Target, protein adenylyltransferase from Pseudomonadota (possibly a single domain): MGREIRSVDIAKGGTRFCTCGRIDAEAQKIFDALQKDHWLSGLNKERFCEKLAEYYCELNMIHPFREGNGRVQRIFFEHLALSAGYELDWENVSRDEWIQANIDGVNVNYGPMEKIFKRIVRPL

Starting nanobody (VHH), numbered sequentially: EVQLVESGGRLVRTGGSLRLSCAASGFTSSVGSFGWFRQAPGKEREVVAAIVLLIDTTWHADFVKGRFTISRDNAKNTVYLQMNSLKPEDTAVYYCAAVRLRSRLRSADYWGQGTQVTVSS

The predicted pose of the binder on its target:
Amino acid sequence: MGREIRSVDIAKGGTRFCTCGRIDAEAQKIFDALQKDHWLSGLNKERFCEKLAEYYCELNMIHPFREGNGRVQRIFFEHLALSAGYELDWENVSRDEWIQANIDGVNVNYGPMEKIFKRIVRPL
Amino acid sequence: EVQLVESGGRLVRTGGSLRLSCAASGFTSSVGSFGWFRQAPGKEREVVAAIVLLIDTTWHADFVKGRFTISRDNAKNTVYLQMNSLKPEDTAVYYCAAVRLRSRLRSADYWGQGTQVTVSS
Repeated sequence: MGREIRSVDIAKGGTRFCTCGRIDAEAQKIFDALQKDHWLSGLNKERFCEKLAEYYCELNMIHPFREGNGRVQRIFFEHLALSAGYELDWENVSRDEWIQANIDGVNVNYGPMEKIFKRIVRPL
Repeated sequence: EVQLVESGGRLVRTGGSLRLSCAASGFTSSVGSFGWFRQAPGKEREVVAAIVLLIDTTWHADFVKGRFTISRDNAKNTVYLQMNSLKPEDTAVYYCAAVRLRSRLRSADYWGQGTQVTVSS
């Protein structure tokens, strides 16, 4: 039997993905910024992909360590995309391309990640 | 395992209102989002509205904005679709769907059986 996720935990921006304790204060800043950015709603595809790449890479920079974090982070942004009217189709993203885009993102070059998102983001 | 049961679909006149309900049961703690979809005969299933629990937001397709509202009753574990100003084009089978937090990417992991909404002239 799994654990229930309460609406209170979600409303505070502290999902299971994002609640690795107090060490996640840096992550909380990113979630607060996303909330102020209306969870990227109201954006056309081009602008959505640009912002998605920035937020994805910034969040990834502060939690590059855990093997499971990449999968959980992808799920979070899939749900965020849903709330913004988009879906993500990961089928045509190779592991090498993905790894390189994440490496570039650590160096504050979001272009490669943005290019991936422009290819995989689809309107609902 | 999550089970979804829709109810409330019926025949209504153009301009009428209807509320659909989706009762969720089972292992619902793994659900991150619920959605309402619809499928008219001979057409592809399309997303109507979504409620995203992770960030406490809702989304509505442009073709229903201002007319339909998705909502959730946390205590009853039930998701609703309030449908106002109904048009004949809204005639379809309406499905409730759920998307898990921890599974691989799919648009929805669990689906209800559907409830028929018919809007007459």

All structures and outcomes described here were predicted by computation, and none was measured in an experiment.

## Design 1: L53E

L53E, in CDR2 of the binder, ranked lower than the starting nanobody, which remained the parent. L53 had made no persistent contact with the target, and the glutamate variant could not be placed reliably. The contacts did not explain the result, although a charge may have disturbed this largely hydrophobic stretch of the loop.

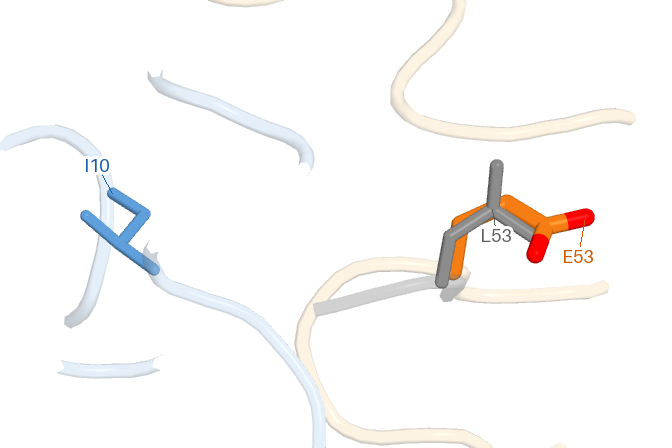
L53E near target I10, with the old side chain in gray, the new one in orange and target residues in blue. Dashes in these pictures mark polar contacts in a single prediction; the text counts only contacts that most of the models share.

## Design 2: V52I

The CDR2 mutation V52I was computed to be favorable and was carried forward. Isoleucine lay against the same target residues as valine: H79, L82 and S83. The pose shifted, however, bringing binder L54 onto target I10 and binder L101 onto target H79, while binder A50 left target L82. The extra carbon may have seated the nanobody more snugly on this helix.

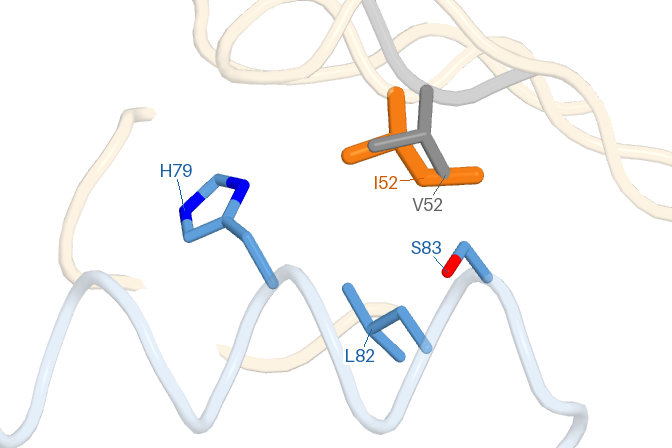
V52I with target H79, L82 and S83.

## Design 3: R102G

Predicted affinity was lower with R102G, in CDR3, than for the V52I parent. Arginine had rested against target R71 and I75, despite sharing the positive charge of R71. Glycine only grazed target I75, E78 and H79. Lost packing or added loop flexibility may have outweighed any relief from repulsion.

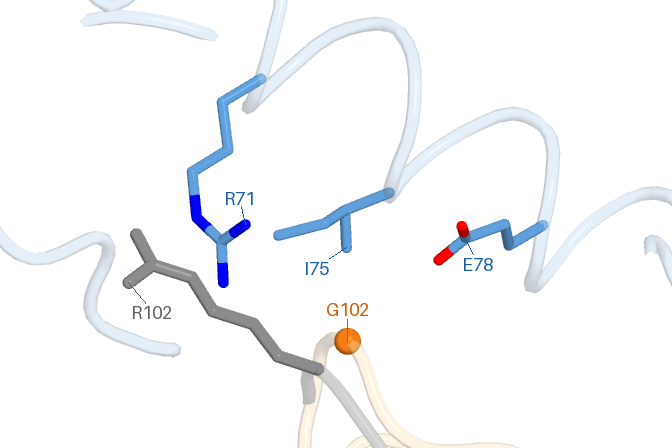
R102G with target R71, I75 and E78.

## Design 4: T58D

T58D, in CDR2, ranked far lower than the parent. Threonine had only brushed target S83, yet with aspartate the binding mode became uncertain. So marginal a contact did not account for the drop. The β-branched threonine may instead have supported the local backbone.

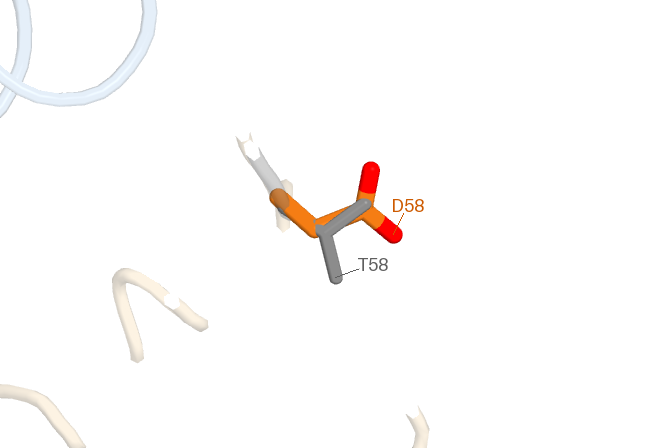
T58D, with no target residue close enough to be drawn.

## Design 5: R102M

R102M was computed to be strongly unfavorable. It removed the like-charge pairing between CDR3 and target R71, but the variant had no dependable placement to compare with arginine's packing against R71 and I75. Neutralizing the position was evidently not sufficient, whether with glycine or with a long, flexible hydrophobic chain.

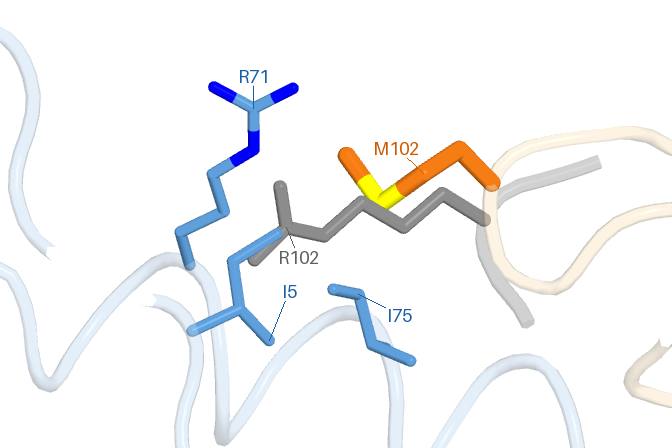
R102M with target I5, R71 and I75.

## Design 6: V31I/R102A

V31I/R102A ranked higher and became the parent, with V52I retained. Position 31, in CDR1, had no lasting target contact as either residue. In CDR3, alanine only skimmed target R71 and I75, and the repulsion was gone. It may have removed the charge without the flexibility of glycine or the bulk of methionine, but its contribution could not be separated from that of V31I.

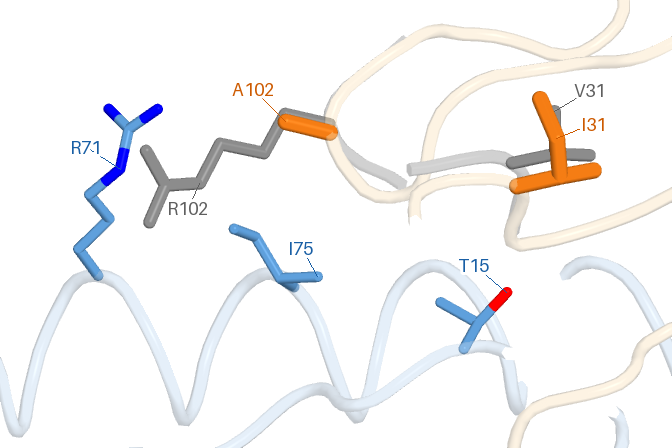
V31I/R102A with target T15, R71 and I75.

## Design 7: S29G/T58Y

With S29G/T58Y, predicted affinity was much lower than for the V31I/V52I/R102A parent. CDR1 position 29 did not engage the target before or after, and Y58 in CDR2, like threonine, scarcely reached target S83. The pose shifted, and binder I55 gained contact with target F76. These contacts offered no clear cause; a looser CDR1 or the loss of threonine's backbone support could have been responsible.

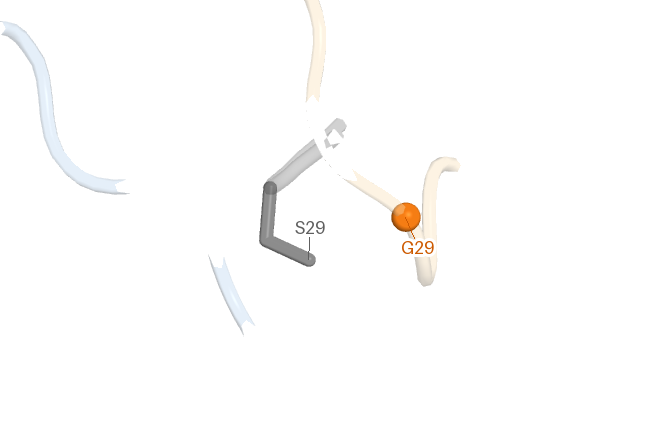
S29G, with the old binder laid onto the new pose and no target residue close enough to be drawn.

## Design 8: S29H/I55V

The pair S29H/I55V ranked far lower. Histidine, like serine at position 29, formed no stable target contact. In CDR2, I55 had leaned on target W39, whereas the shorter valine made only glancing contacts with target I10, F76, H79, L80 and S83 in an altered pose. Valine may have been too small for this mostly hydrophobic patch, although S29H could also have contributed.

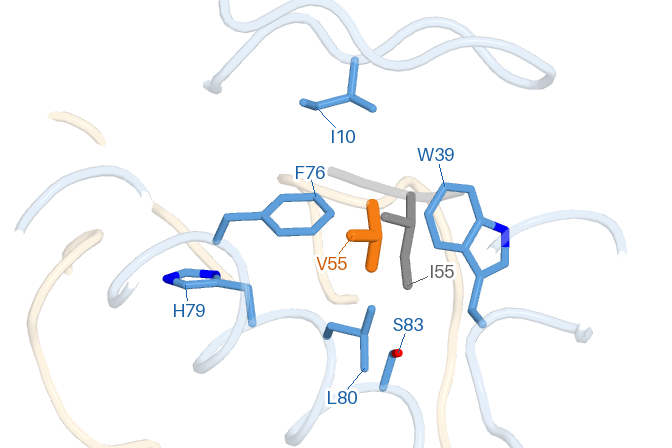
I55V with target I10, W39, F76, H79, L80 and S83.

## Design 9: I31Q/L101D

I31Q/L101D was computed to be highly unfavorable. I31 in CDR1 had lacked a regular target partner, but L101 in CDR3 had both lain against target H79 and hydrogen-bonded to it through the backbone. The variant could not be positioned with confidence. Replacing leucine with a short, charged side chain that is costly to bury was a plausible cause, though neither mutation was tested alone.

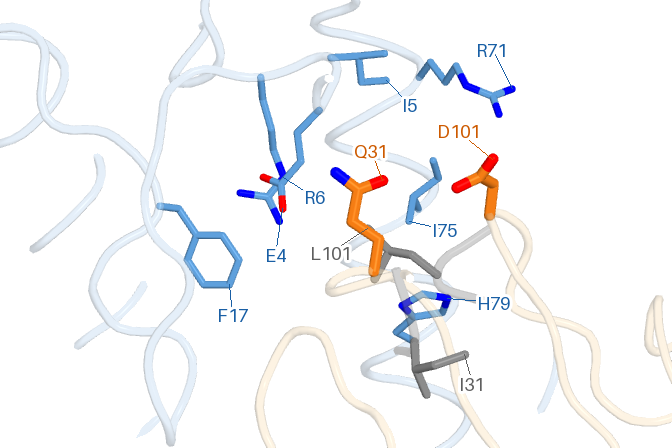
I31Q/L101D with target E4, I5, R6, F17, R71, I75 and H79.

## Design 10: G32S

The single CDR1 mutation G32S gave a far lower predicted affinity. Glycine had made slight contact with target H79, and no well-defined complex emerged with serine. The position may have had no room for a side chain, or the loop may have required backbone angles that glycine adopts most easily.

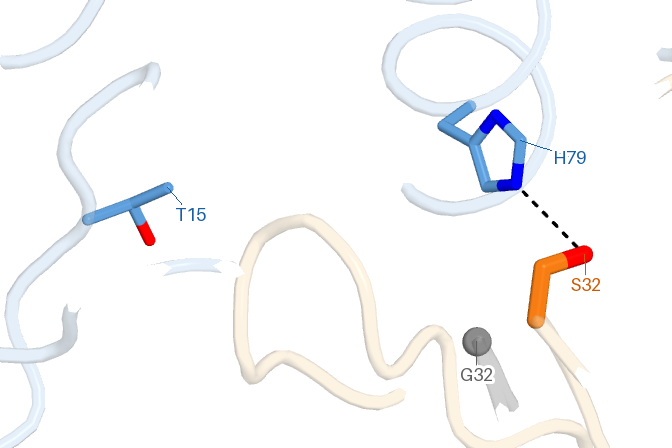
G32S with target T15 and H79.

## Design 11: I52L

I52L, in CDR2, ranked far lower than the parent. Isoleucine had sat against target H79, L82 and S83, whereas its isomer left the binding mode unresolved. Because the two are alike in size and hydrophobicity, shape probably mattered: isoleucine and valine branch at the β-carbon, while leucine branches one carbon farther out.

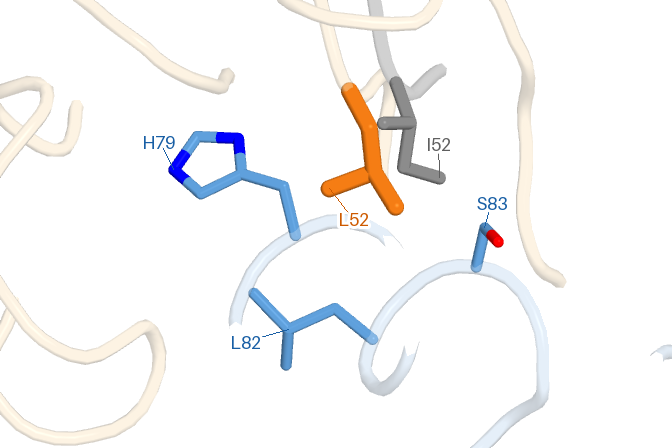
I52L with target H79, L82 and S83.

## Design 12: L53V/I55L

Predicted affinity was higher with L53V/I55L, and both CDR2 mutations were added to the parent. Position 53 still had no consistent target contact. Where I55 had engaged target W39, L55 also reached F76 and L80. Target S83 gained a hydrogen bond with binder T57 and lost its packing against binder W59. Leucine appeared to fill the hydrophobic patch more completely, but the gain belonged to the pair.

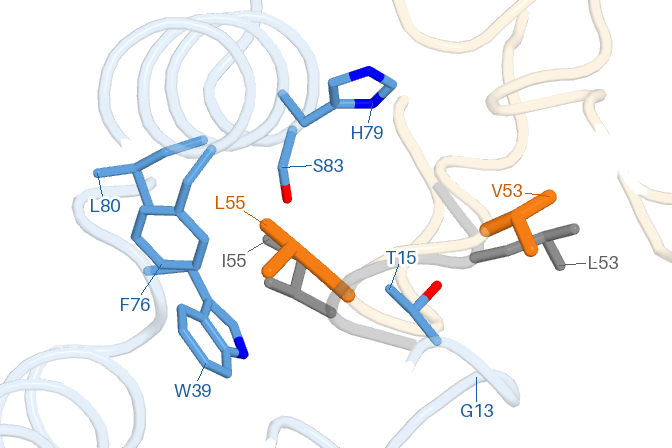
L53V/I55L with target G13, T15, W39, F76, H79, L80 and S83.

## Design 13: T57K/L105F

T57K/L105F ranked about level with the new parent and was not carried forward. In CDR2, lysine kept the contact with target W39 but exchanged threonine's hydrogen bond to S83 for simple packing. In CDR3, phenylalanine retained leucine's contact with target L82 but not with L124. Binder L55 also lost target W39. The contacts did not show why these losses were tolerated.

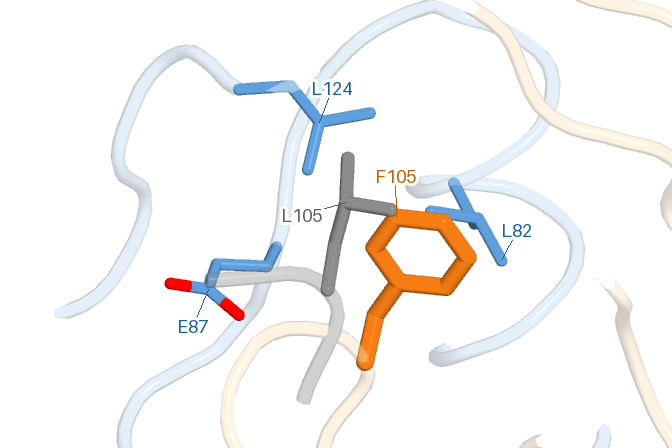
L105F with target L82, E87 and L124.

## Design 14: I52V/D56G

The CDR2 combination I52V/D56G was computed to be strongly unfavorable. Valine still met target H79, L82 and S83, and binder A50 regained target L82. Neither residue at position 56 held a contact with the target. The direction agreed with the earlier preference for I52, but glycine may also have loosened the loop, and the share of each was unknown.

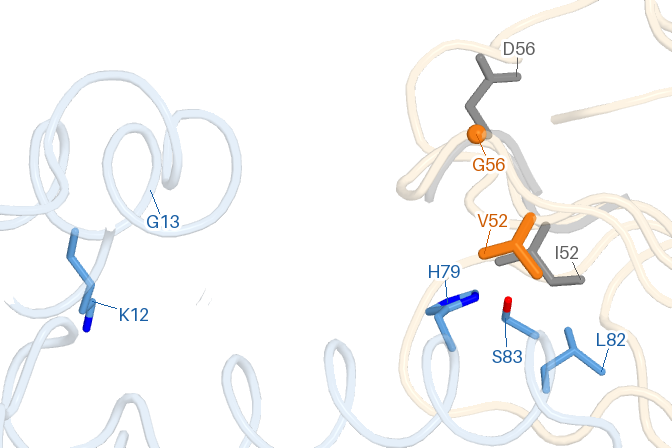
I52V/D56G with target K12, G13, H79, L82 and S83.

## Design 15: G32H/V53N

G32H/V53N ranked far lower, leaving the parent unchanged. Histidine in CDR1 touched target H79 only lightly, as glycine had, and position 53 in CDR2 remained without a firm target partner. The contacts thus gave no explanation. The result was consistent with both G32S and L53E, so either added bulk at 32 or polarity at 53 could have been at fault.

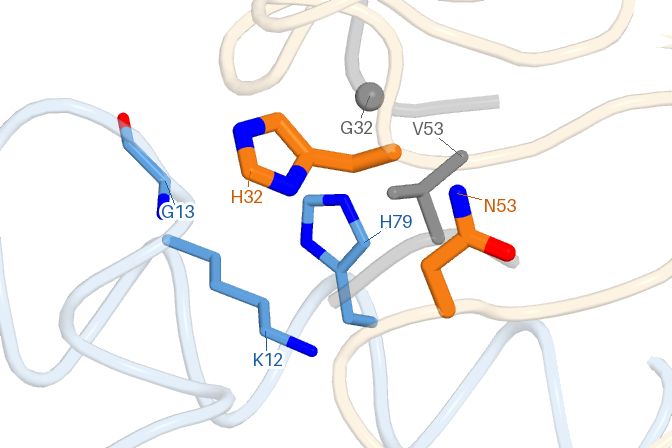
G32H/V53N with target K12, G13 and H79.

## Resulting design and target preferences

Design 12 ranked highest overall and far higher than the starting nanobody. It carried V31I/V52I/L53V/I55L/R102A, and its interface was predicted with confidence.

Its sequence was: EVQLVESGGRLVRTGGSLRLSCAASGFTSSIGSFGWFRQAPGKEREVVAAIIVLLDTTWHADFVKGRFTISRDNAKNTVYLQMNSLKPEDTAVYYCAAVRLASRLRSADYWGQGTQVTVSS

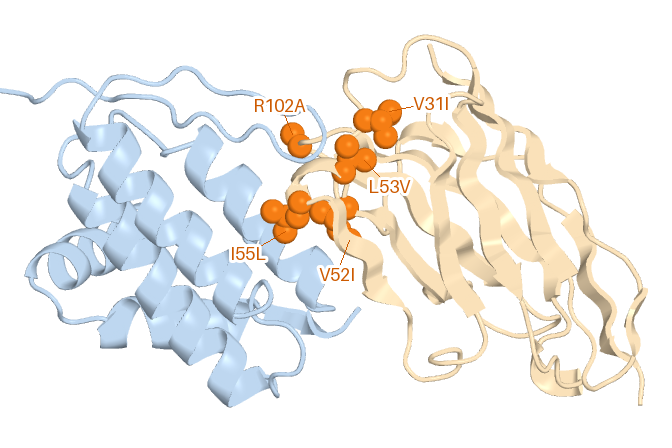
The whole final complex, with the target in pale blue, the binder in pale orange and side chains that differ from the start as orange spheres.

The predictions favored a hydrophobic CDR2 fitted closely to the target helix spanning F76 to S83 and to the nearby loop residue W39. Binder I52 covered target H79, L82 and S83; binder L54 met F76 and H79; and binder L55 bridged W39, F76 and L80. Binder T57 lay against W39 and hydrogen-bonded to S83. From CDR3, L101 held target H79 through packing and a backbone hydrogen bond.

The rest of the modelled interface extended toward the target's C-terminal L124, which was contacted by framework V47 and W59 and by CDR3 L105 and R106. Binder W59 also met target G85, and binder L105 met target L82. Binder R104 and R106 formed salt bridges with target D89 and E87, respectively, and R106 hydrogen-bonded to the L124 backbone. Positive charge appeared to suit this acidic edge, although neither arginine was varied.

On the binder, the clearest computed preferences were isoleucine at 52, glycine over serine at 32 and threonine over aspartate at 58. Leucine at 55 with valine at 53, and alanine at 102 with isoleucine at 31, were favored as pairs, while T57K/L105F was tolerated. The predictions argued against leucine at 52, glutamate at 53 and glycine or methionine at 102. With less certainty, because the mutations came in pairs, they also disfavored valine at 55, aspartate at 101, polar residues at 31 and 53, bulky residues at 32 and 58, and the tested replacements of S29 and D56.